Side-chain edits to an antibody against a MIP18 family-like protein

A surface that mixes greasy side chains with charged ones poses a chemical problem: a binder has to cover the nonpolar parts without stripping water from charges it cannot satisfy. The site here, made of helices and neighbouring loops on a MIP18 family-like domain-containing protein from Pseudomonadota, was such a surface. All structures and outcomes below were computed, and none was measured in an experiment.

The target sequence was: MIRAEAMSEPENATVCDSIRDALRMIIDPELGRNIVDLGLIYDVSVEDGGIAHVTMTTTTKGCPASEYLKEAVRNCVWYVPGVEYAEVRLTYEPAWTPDMMAG

The starting antibody Fv was: VH: DVQLQESGPSLVKPSQTLSLTCSVTGDSVTSGFWSWIRKFPGNRLEYMGYVFLAGGAVYNPSLKSRISITRDTSKNQYYLDLNSVTTEDTATYYCANFILPYWGQGTLVTVSA VL: DIVLTQSPATLSVTPGNSVSLSCRASQSIGSMLHWYQQKSHESPRLLIKYAAFSESGIPSRFRGRGRGTRFRLSINSVETEDFGMYFCQQGYDAVLTFGGGTKLEIK

Folding the sequences together gives this model.
Amino acid sequence: MIRAEAMSEPENATVCDSIRDALRMIIDPELGRNIVDLGLIYDVSVEDGGIAHVTMTTTTKGCPASEYLKEAVRNCVWYVPGVEYAEVRLTYEPAWTPDMMAG
Amino acid sequence: DVQLQESGPSLVKPSQTLSLTCSVTGDSVTSGFWSWIRKFPGNRLEYMGYVFLAGGAVYNPSLKSRISITRDTSKNQYYLDLNSVTTEDTATYYCANFILPYWGQGTLVTVSA
Amino acid sequence: DIVLTQSPATLSVTPGNSVSLSCRASQSIGSMLHWYQQKSHESPRLLIKYAAFSESGIPSRFRGRGRGTRFRLSINSVETEDFGMYFCQQGYDAVLTFGGGTKLEIK
């Protein structure tokens, strides 16, 4: 078993990768694809002490689903090992474009 | 502590709709991920789907034409509707919070003429 | 869909011995693999989340490891209360799937 002590020394890049992977379960209701593959997650960082910062967007500014997606992201990130607090910021700078989608 | 409790019929006839309720205490169904899972005879588990957001849902593609998962925030409940059931839908049905230790007790639903 | 293949299907063990259960994913899933135990007449119980992190209250004899496509659950010094079904579950893709399970039984 990996001890909790070993995991309390997070490799911030590893926690960020885990956060990004976890967010793949959230599906954009407009396009029907996961929000990571759509390029809606602009940035993920983790401070010492487990404070996660996620910067995200939506495909359409002012969409009623934007607050629900923001909450889904916060809830999902909350359960990632190494995260004590999750702060999610919604931005439209830059505005999302289809060129941001993965592959 | 979060508790989940399934309720609904234990016997459903083929071609009917199976409707189950999950009652949640200790947390709000308006946030988080709330799922339905079933266990077939022979110990095979199938993740049926989950709901997040008011109306956001992800369904197992094998069920997508027949399944609906909805919630009622005023009752703090969420629901499974599975249409056009056959005997192959006989299983123990669980409600569960996603990736948390909270599962309901399970309810056996038999589909039989 | 991401297929999880658990092996062996059945594992017979004398209490006190150690065992290792395998879960193989059809594609890389990072560390997005969770382990559940289900004893007879009980609901599934989360043991290990994110491949290696013990859920609160889980005995230290349960250990998970793995990344990518290959994951293992180890049980050191199996106790009589450990017999039952063990399932892996991936959370990488939005269409969540379980493995077929491993039955741990007394030899």

Heavy-chain residues carry the prefix H: and light-chain residues L:, while unprefixed residues belong to the target. Numbering runs sequentially along each chain and follows no antibody scheme. Each step edited the best design so far, called the incumbent, and was compared with it.

The first step changed L:Gly91 to Leu in CDR-L3, where the glycine only grazed Met25. The variant's predicted affinity came out behind the incumbent's, and the edit was dropped. No reliable pose emerged, so the cause was uncertain, but a branched side chain may have needed more room than the glycine's position offered.

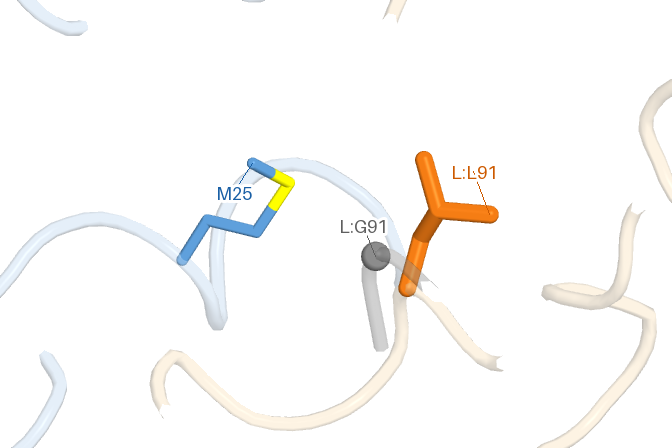
L:Gly91 to Leu is shown near Met25, with the old side chain gray, the new one orange and the target's residues blue. In every panel, a dashed line is a polar contact in that particular model; only those that persist from model to model count as bonds in the text.

The next step changed H:Phe33 to Leu in CDR-H1, whose ring lay against Ile26 and Ala72. Introducing it gave looser predicted binding, and the phenylalanine stayed. The model could not place the variant with confidence. Leucine is also hydrophobic, so the loss suggested that the ring's size or flat shape mattered.

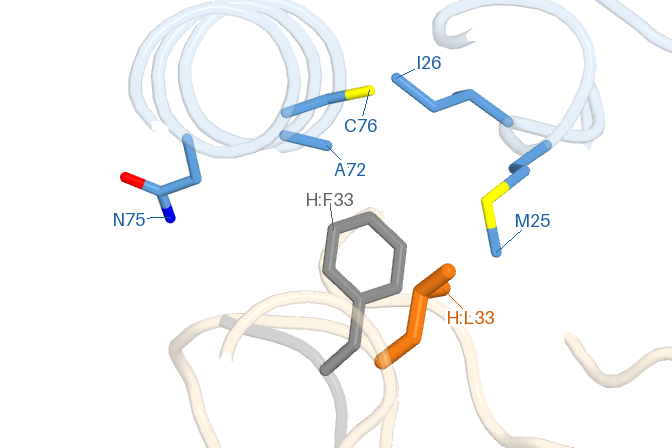
H:Phe33 to Leu is shown with Met25, Ile26, Ala72, Asn75 and Cys76.

In CDR-L3, L:Tyr92 to Phe removed the hydroxyl from a side chain resting against Asp21 and Arg24. What this did was reduce predicted binding, and it was set aside. There was no dependable pose to inspect. The hydroxyl may have suited these charged neighbours, although no hydrogen bond from it had been identified.

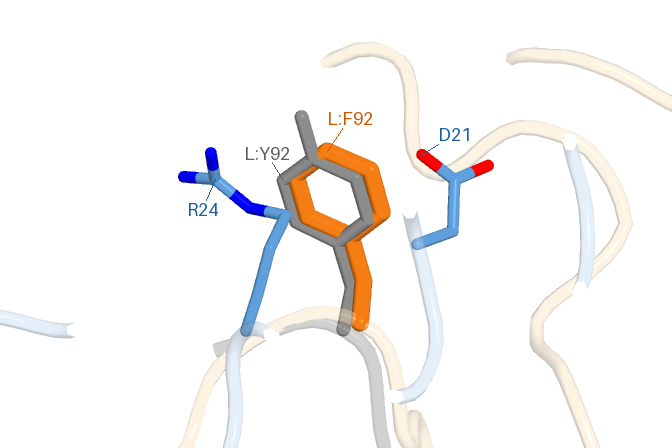
L:Tyr92 to Phe is shown beside Asp21 and Arg24, with the variant laid onto the earlier design's pose.

In the same loop, L:Ala94 to Pro replaced a methyl group that touched Met25 and Ile27. Computationally, this binder bound comparably to the incumbent, which was retained. The pose shifted, the proline touched only Ile27, and L:Tyr50 lost contact with Tyr79. A compact ring seemed tolerable here without offering any advantage.

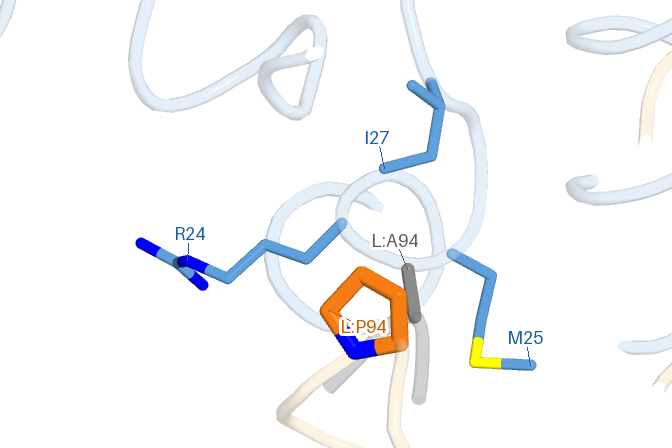
L:Ala94 to Pro is shown with Arg24, Met25 and Ile27.

The following step examined L:Ser54 to Arg in CDR-L2, where the serine had no lasting contact with the target. Predicted binding was essentially unaffected, and the incumbent stood. The arginine found no steady partner either, and L:Tyr50 again let go of Tyr79. A charge left facing solvent would be expected to add little.

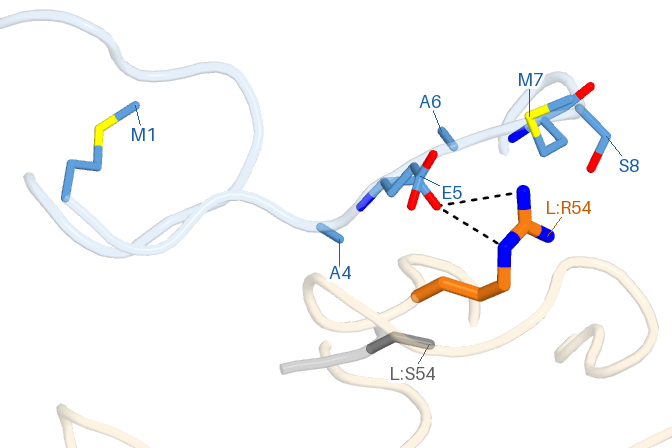
L:Ser54 to Arg is shown with the target's Met1 and the stretch from Ala4 to Ser8.

L:Tyr92 to Glu then put an acid in place of the ring that lay against Asp21 and Arg24. Set against the incumbent, the variant came out behind in predicted affinity and was discarded. Its pose was unresolved. Glutamate could in principle pair with Arg24, but it gave up the ring and may have been repelled by Asp21.

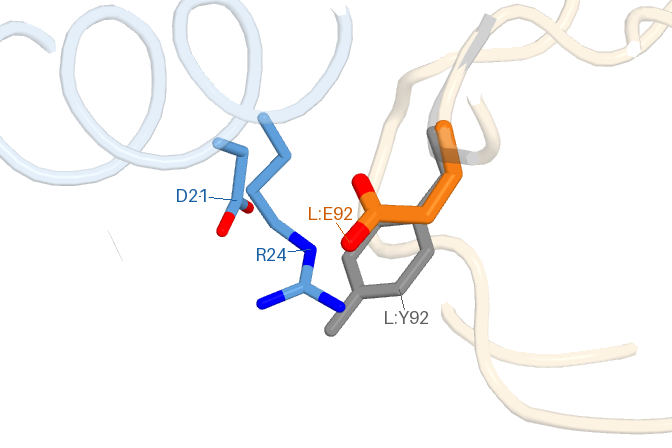
L:Tyr92 to Glu is shown beside Asp21 and Arg24, with the variant superposed on the earlier design's pose.

L:Ala94 to Leu enlarged the small side chain that met Met25 and Ile27. With it came looser predicted binding, so the alanine remained. No trustworthy pose was found. Since proline had been tolerated, the likeliest reading was that this position accepted compact residues but lacked room for a longer, branched one.

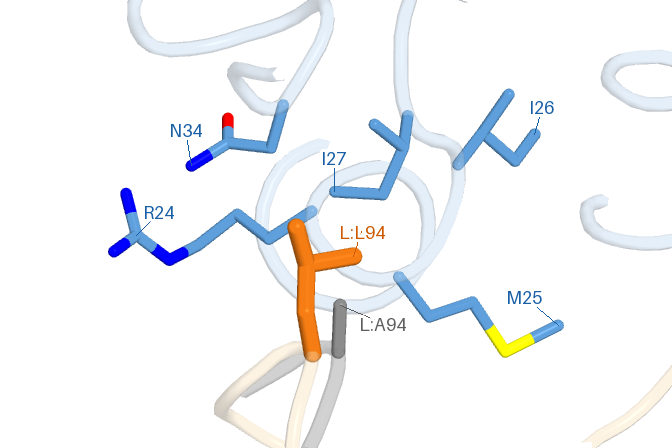
L:Ala94 to Leu is shown with Arg24 through Ile27 and Asn34, the variant overlaid on the earlier design's pose.

The next step changed H:Gly56 to Phe in CDR-H2, where the glycine made no steady contact with the target. The effect was to boost predicted binding, and this variant became the incumbent. The new ring settled against Pro29, although L:Tyr50 lost its contact with Tyr79. Aromatic faces stack well on proline rings, and covering this unused nonpolar surface probably supplied the gain.

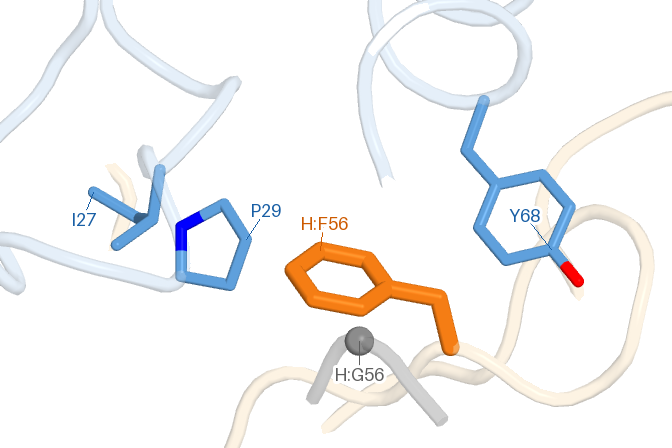
H:Gly56 to Phe is shown with Ile27, Pro29 and Tyr68.

Nearby, H:Ala54 to Phe replaced a methyl group that by then only brushed Tyr68. In the computation, this binder compared favorably with the incumbent and took its place, carrying both new phenylalanines forward. The ring lay against Tyr68 and the pose shifted, with H:Leu53 gaining Ala72 and L:Tyr50 losing Val80. The larger side chain plausibly reached aromatic surface that alanine had been too short to cover.

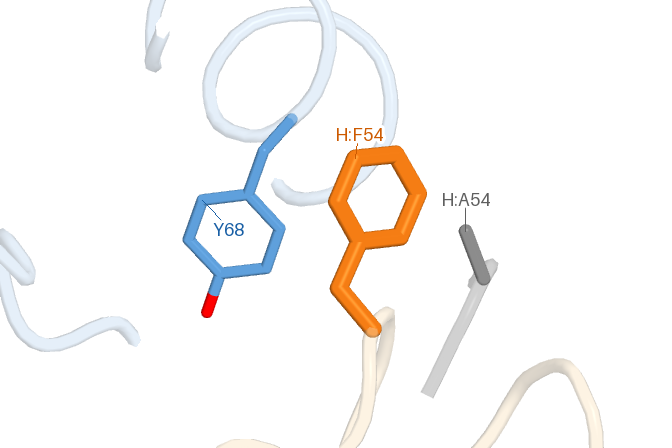
H:Ala54 to Phe is shown next to Tyr68.

The following step examined L:Tyr92 to Asn, at the ring still lying against Asp21 and Arg24. Predicted binding was diminished, and the edit was not kept. In a shifted pose the asparagine merely skimmed Arg24, while L:Ser31 gained hydrogen bonds to Ser18 and, through its own backbone, to Asp21. These evidently did not make up the loss. With phenylalanine, glutamate and asparagine all behind, the position seemed to want ring and hydroxyl together.

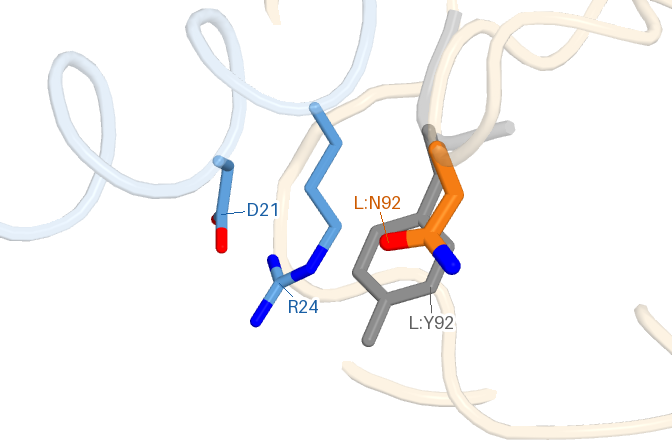
L:Tyr92 to Asn is shown beside Asp21 and Arg24.

One step combined L:Ser54 to Arg with L:Gly91 to Ser. The serine in CDR-L2 had no steady contact, and the glycine in CDR-L3 grazed Met25. The predicted affinity of this variant came out ahead, and it became the incumbent with both edits. L:Arg54 still had no steady partner, and L:Ser91 lightly touched Asp21 and Met25. Elsewhere, H:Phe33 gained Cys76 and Tyr79, and L:Tyr50 regained Tyr79, so the benefit may have come from better seating of the whole interface. The arginine alone had been neutral in an earlier design, but the serine was never tried alone, and neither edit could be given the credit.

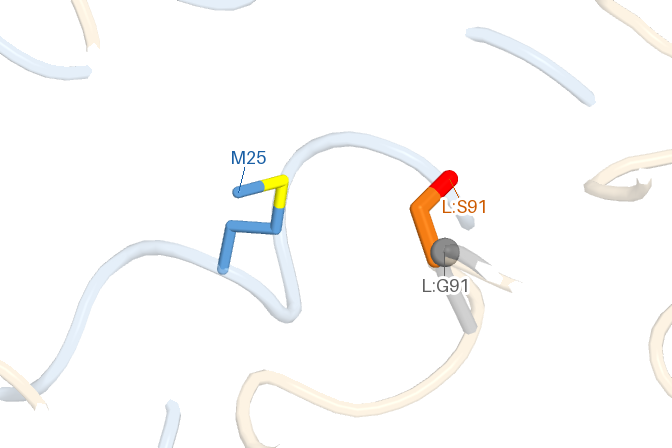
L:Gly91 to Ser is shown near Met25.

H:Phe33 to Leu was then tried in this new setting, where the ring touched Met25, Cys76 and Tyr79. Introducing it loosened predicted binding, and the incumbent stood. Leucine held only Met25. H:Phe52 picked up Cys76, but H:Ile99 lost Tyr79 and L:Leu96 lost Met25. The ring apparently spanned a stretch that leucine could not, in keeping with the earlier result at this position.

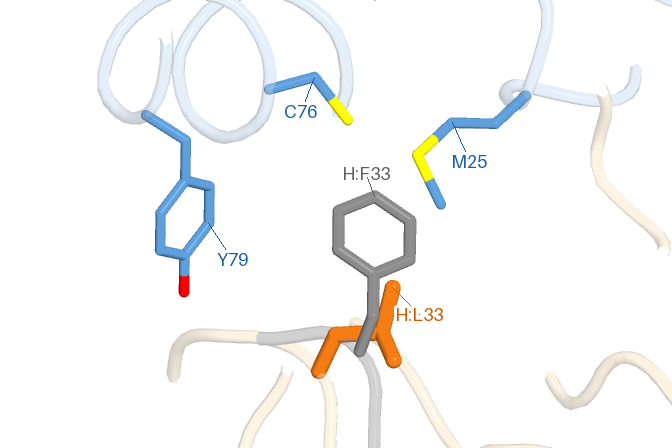
H:Phe33 to Leu is shown with Met25, Cys76 and Tyr79.

In CDR-L1, L:Ser31 to Asp altered a residue in faint contact with Ser18. What it did was sharply reduce predicted binding, and it was dropped. The aspartate formed a hydrogen bond to Ser18 but sat close to the like charge of Asp21. H:Phe33 and L:Tyr50 both lost Tyr79, though H:Phe52 gained Tyr68. Repulsion between the acids probably outweighed the new bond.

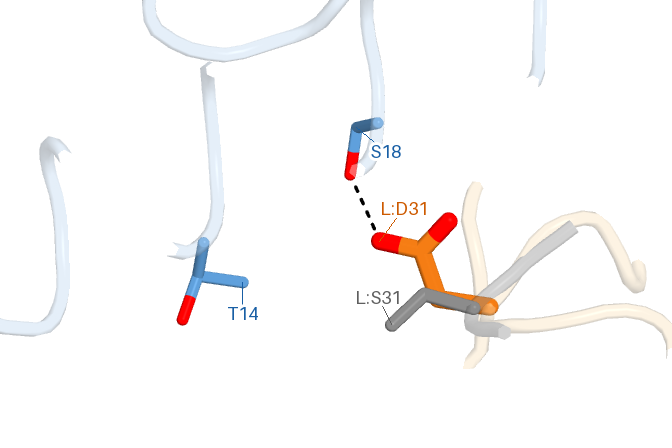
L:Ser31 to Asp is shown with Thr14 and Ser18.

H:Val58 to Leu lengthened a CDR-H2 side chain that now only just reached Ile27. Computationally, the variant bound unfavorably compared with the incumbent, so the valine stayed. The leucine made fuller contact with Ile27, and L:Met32 gained Ser18. These added contacts did not explain the loss.

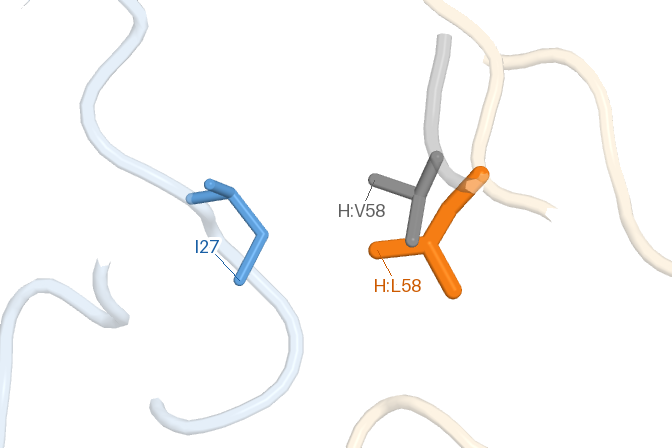
H:Val58 to Leu is shown next to Ile27.

The next step examined L:Tyr50 to Gly, removing a CDR-L2 ring that covered Tyr79, Val80 and Pro81. Predicted binding was greatly diminished, and the tyrosine was retained. The glycine kept only a faint touch on Pro81 and the pose moved, with H:Phe33 losing Tyr79 and L:Leu96 losing Met25. The ring had probably both covered this nonpolar patch and helped to position the rest of the antibody.

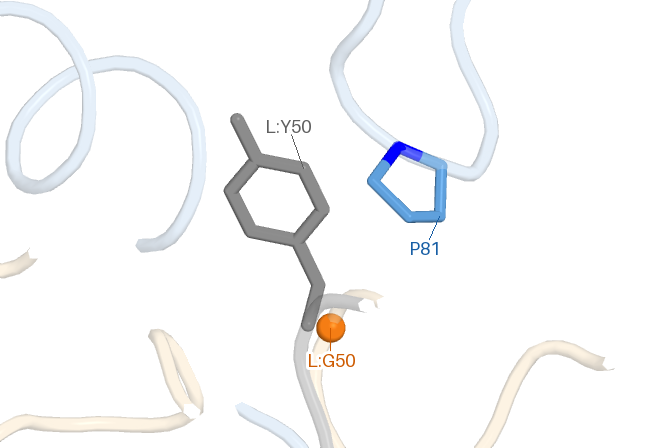
L:Tyr50 to Gly is shown near Pro81, with the old binder laid onto the new pose.

On the other chain, H:Tyr50 to Ala shortened a CDR-H2 residue that rested on Met25 and hydrogen-bonded to its backbone. The variant's predicted affinity came out far behind the incumbent's, and it was discarded. Alanine made no steady contact. H:Phe33 lost Tyr79, H:Leu53 lost Asn75 and H:Phe98 lost Met25. New contacts from H:Phe52 to Tyr68 and L:Met32 to Ser18, and a hydrogen bond from the L:Tyr92 backbone to Arg24, did not compensate. The tyrosine likely served as an anchor, though this edit could not separate the value of its bond from that of its ring.

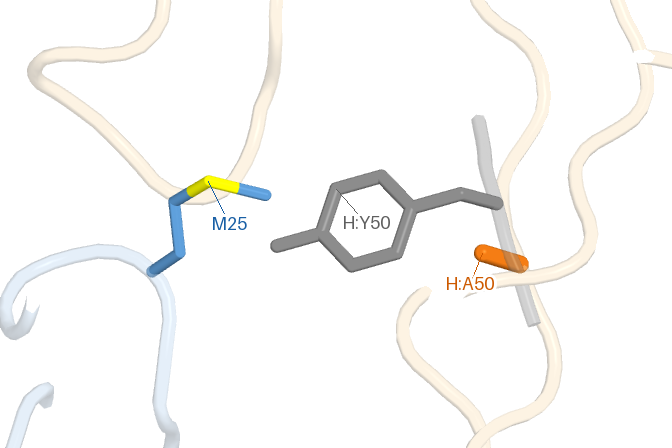
H:Tyr50 to Ala is shown beside Met25.

Another step paired H:Leu53 to Phe in CDR-H2 with H:Phe98 to Tyr in CDR-H3. The leucine lay along Tyr68, Glu71, Ala72 and Asn75, and the phenylalanine touched Met25. Together the edits gave much looser predicted binding, and neither was kept. Both new residues retained their predecessors' partners, but H:Phe52 lost Asn75, and L:Ala94 and L:Leu96 lost Met25. The added bulk may have displaced these neighbours, although this step alone could not apportion the loss.

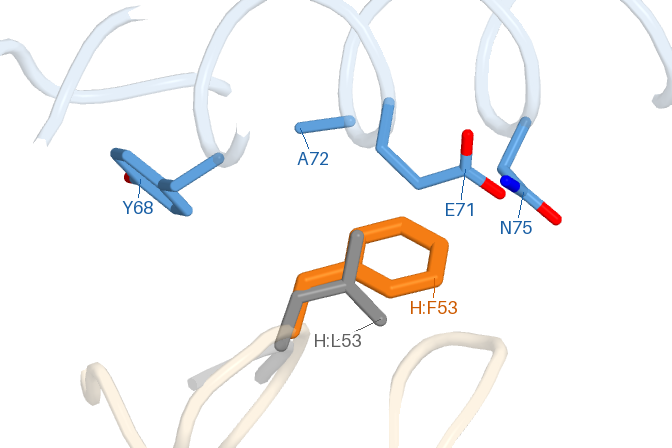
H:Leu53 to Phe is shown with Tyr68, Glu71, Ala72 and Asn75.

H:Phe98 to Tyr was then made by itself, adding a hydroxyl to the ring that touched Met25. Its effect was to reduce predicted binding, and the incumbent stood. The tyrosine still met Met25, but L:Ala94 no longer did. The hydroxyl may have crowded a nonpolar space without finding a partner. Because the pair had fared worse still, H:Leu53 to Phe probably added a cost of its own, at least alongside this edit.

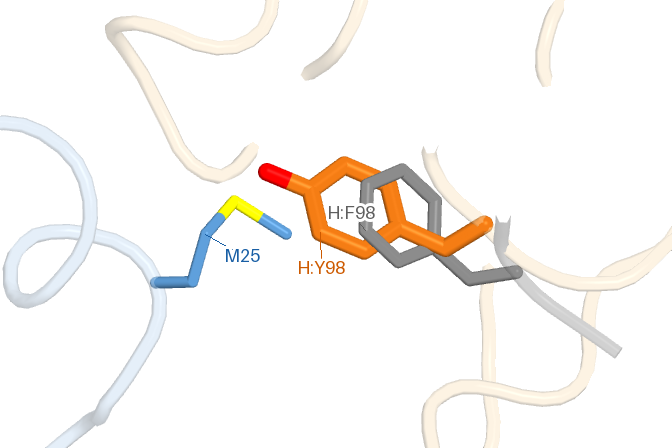
H:Phe98 to Tyr is shown next to Met25.

The best design overall carried H:Gly56 to Phe, H:Ala54 to Phe, L:Ser54 to Arg and L:Gly91 to Ser. It was predicted to bind far better than the starting antibody, and its interface was modelled with confidence.

Its sequence was: VH: DVQLQESGPSLVKPSQTLSLTCSVTGDSVTSGFWSWIRKFPGNRLEYMGYVFLFGFAVYNPSLKSRISITRDTSKNQYYLDLNSVTTEDTATYYCANFILPYWGQGTLVTVSA VL: DIVLTQSPATLSVTPGNSVSLSCRASQSIGSMLHWYQQKSHESPRLLIKYAAFRESGIPSRFRGRGRGTRFRLSINSVETEDFGMYFCQQSYDAVLTFGGGTKLEIK

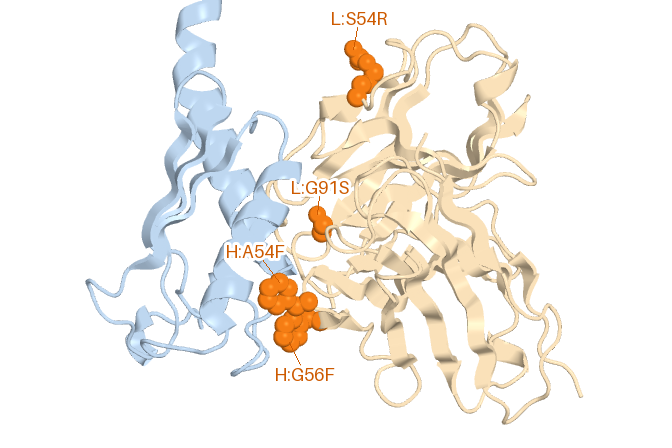
The whole final complex is shown with the target pale blue, the binder pale orange and the side chains that differ from the start as orange spheres.

Taken together, the predictions favored a largely aromatic grip centred on Met25. That residue was surrounded by H:Phe33, H:Tyr50, H:Phe98, L:Ala94 and L:Leu96, with the tyrosine also bonding to its backbone. The patch from Tyr79 to Pro81 called for the ring of L:Tyr50, supported by H:Phe33, H:Ile99 and H:Leu100 at Tyr79 and by L:Phe53 and L:Lys49 at Pro81. Pro29 and Tyr68 rewarded phenylalanines at H:56 and H:54, while H:Phe52 and H:Leu53 covered the adjoining helix. At the charged edge, the models preferred tyrosine at L:92 against Asp21 and Arg24. They also showed a salt bridge from the framework residue L:Arg67 to Asp17, whose value was never tested.

The predictions argued against removing the rings at H:33, H:50, L:50 and L:92, placing an acid near Asp21, or adding a hydroxyl at H:98. They favored small residues at L:91 and L:94, valine over leucine at H:58 and, less certainly, leucine over phenylalanine at H:53. Extra bulk was predicted to pay where a small residue faced uncovered nonpolar surface near Pro29 and Tyr68, but a new contact or hydrogen bond did not by itself mean a better design.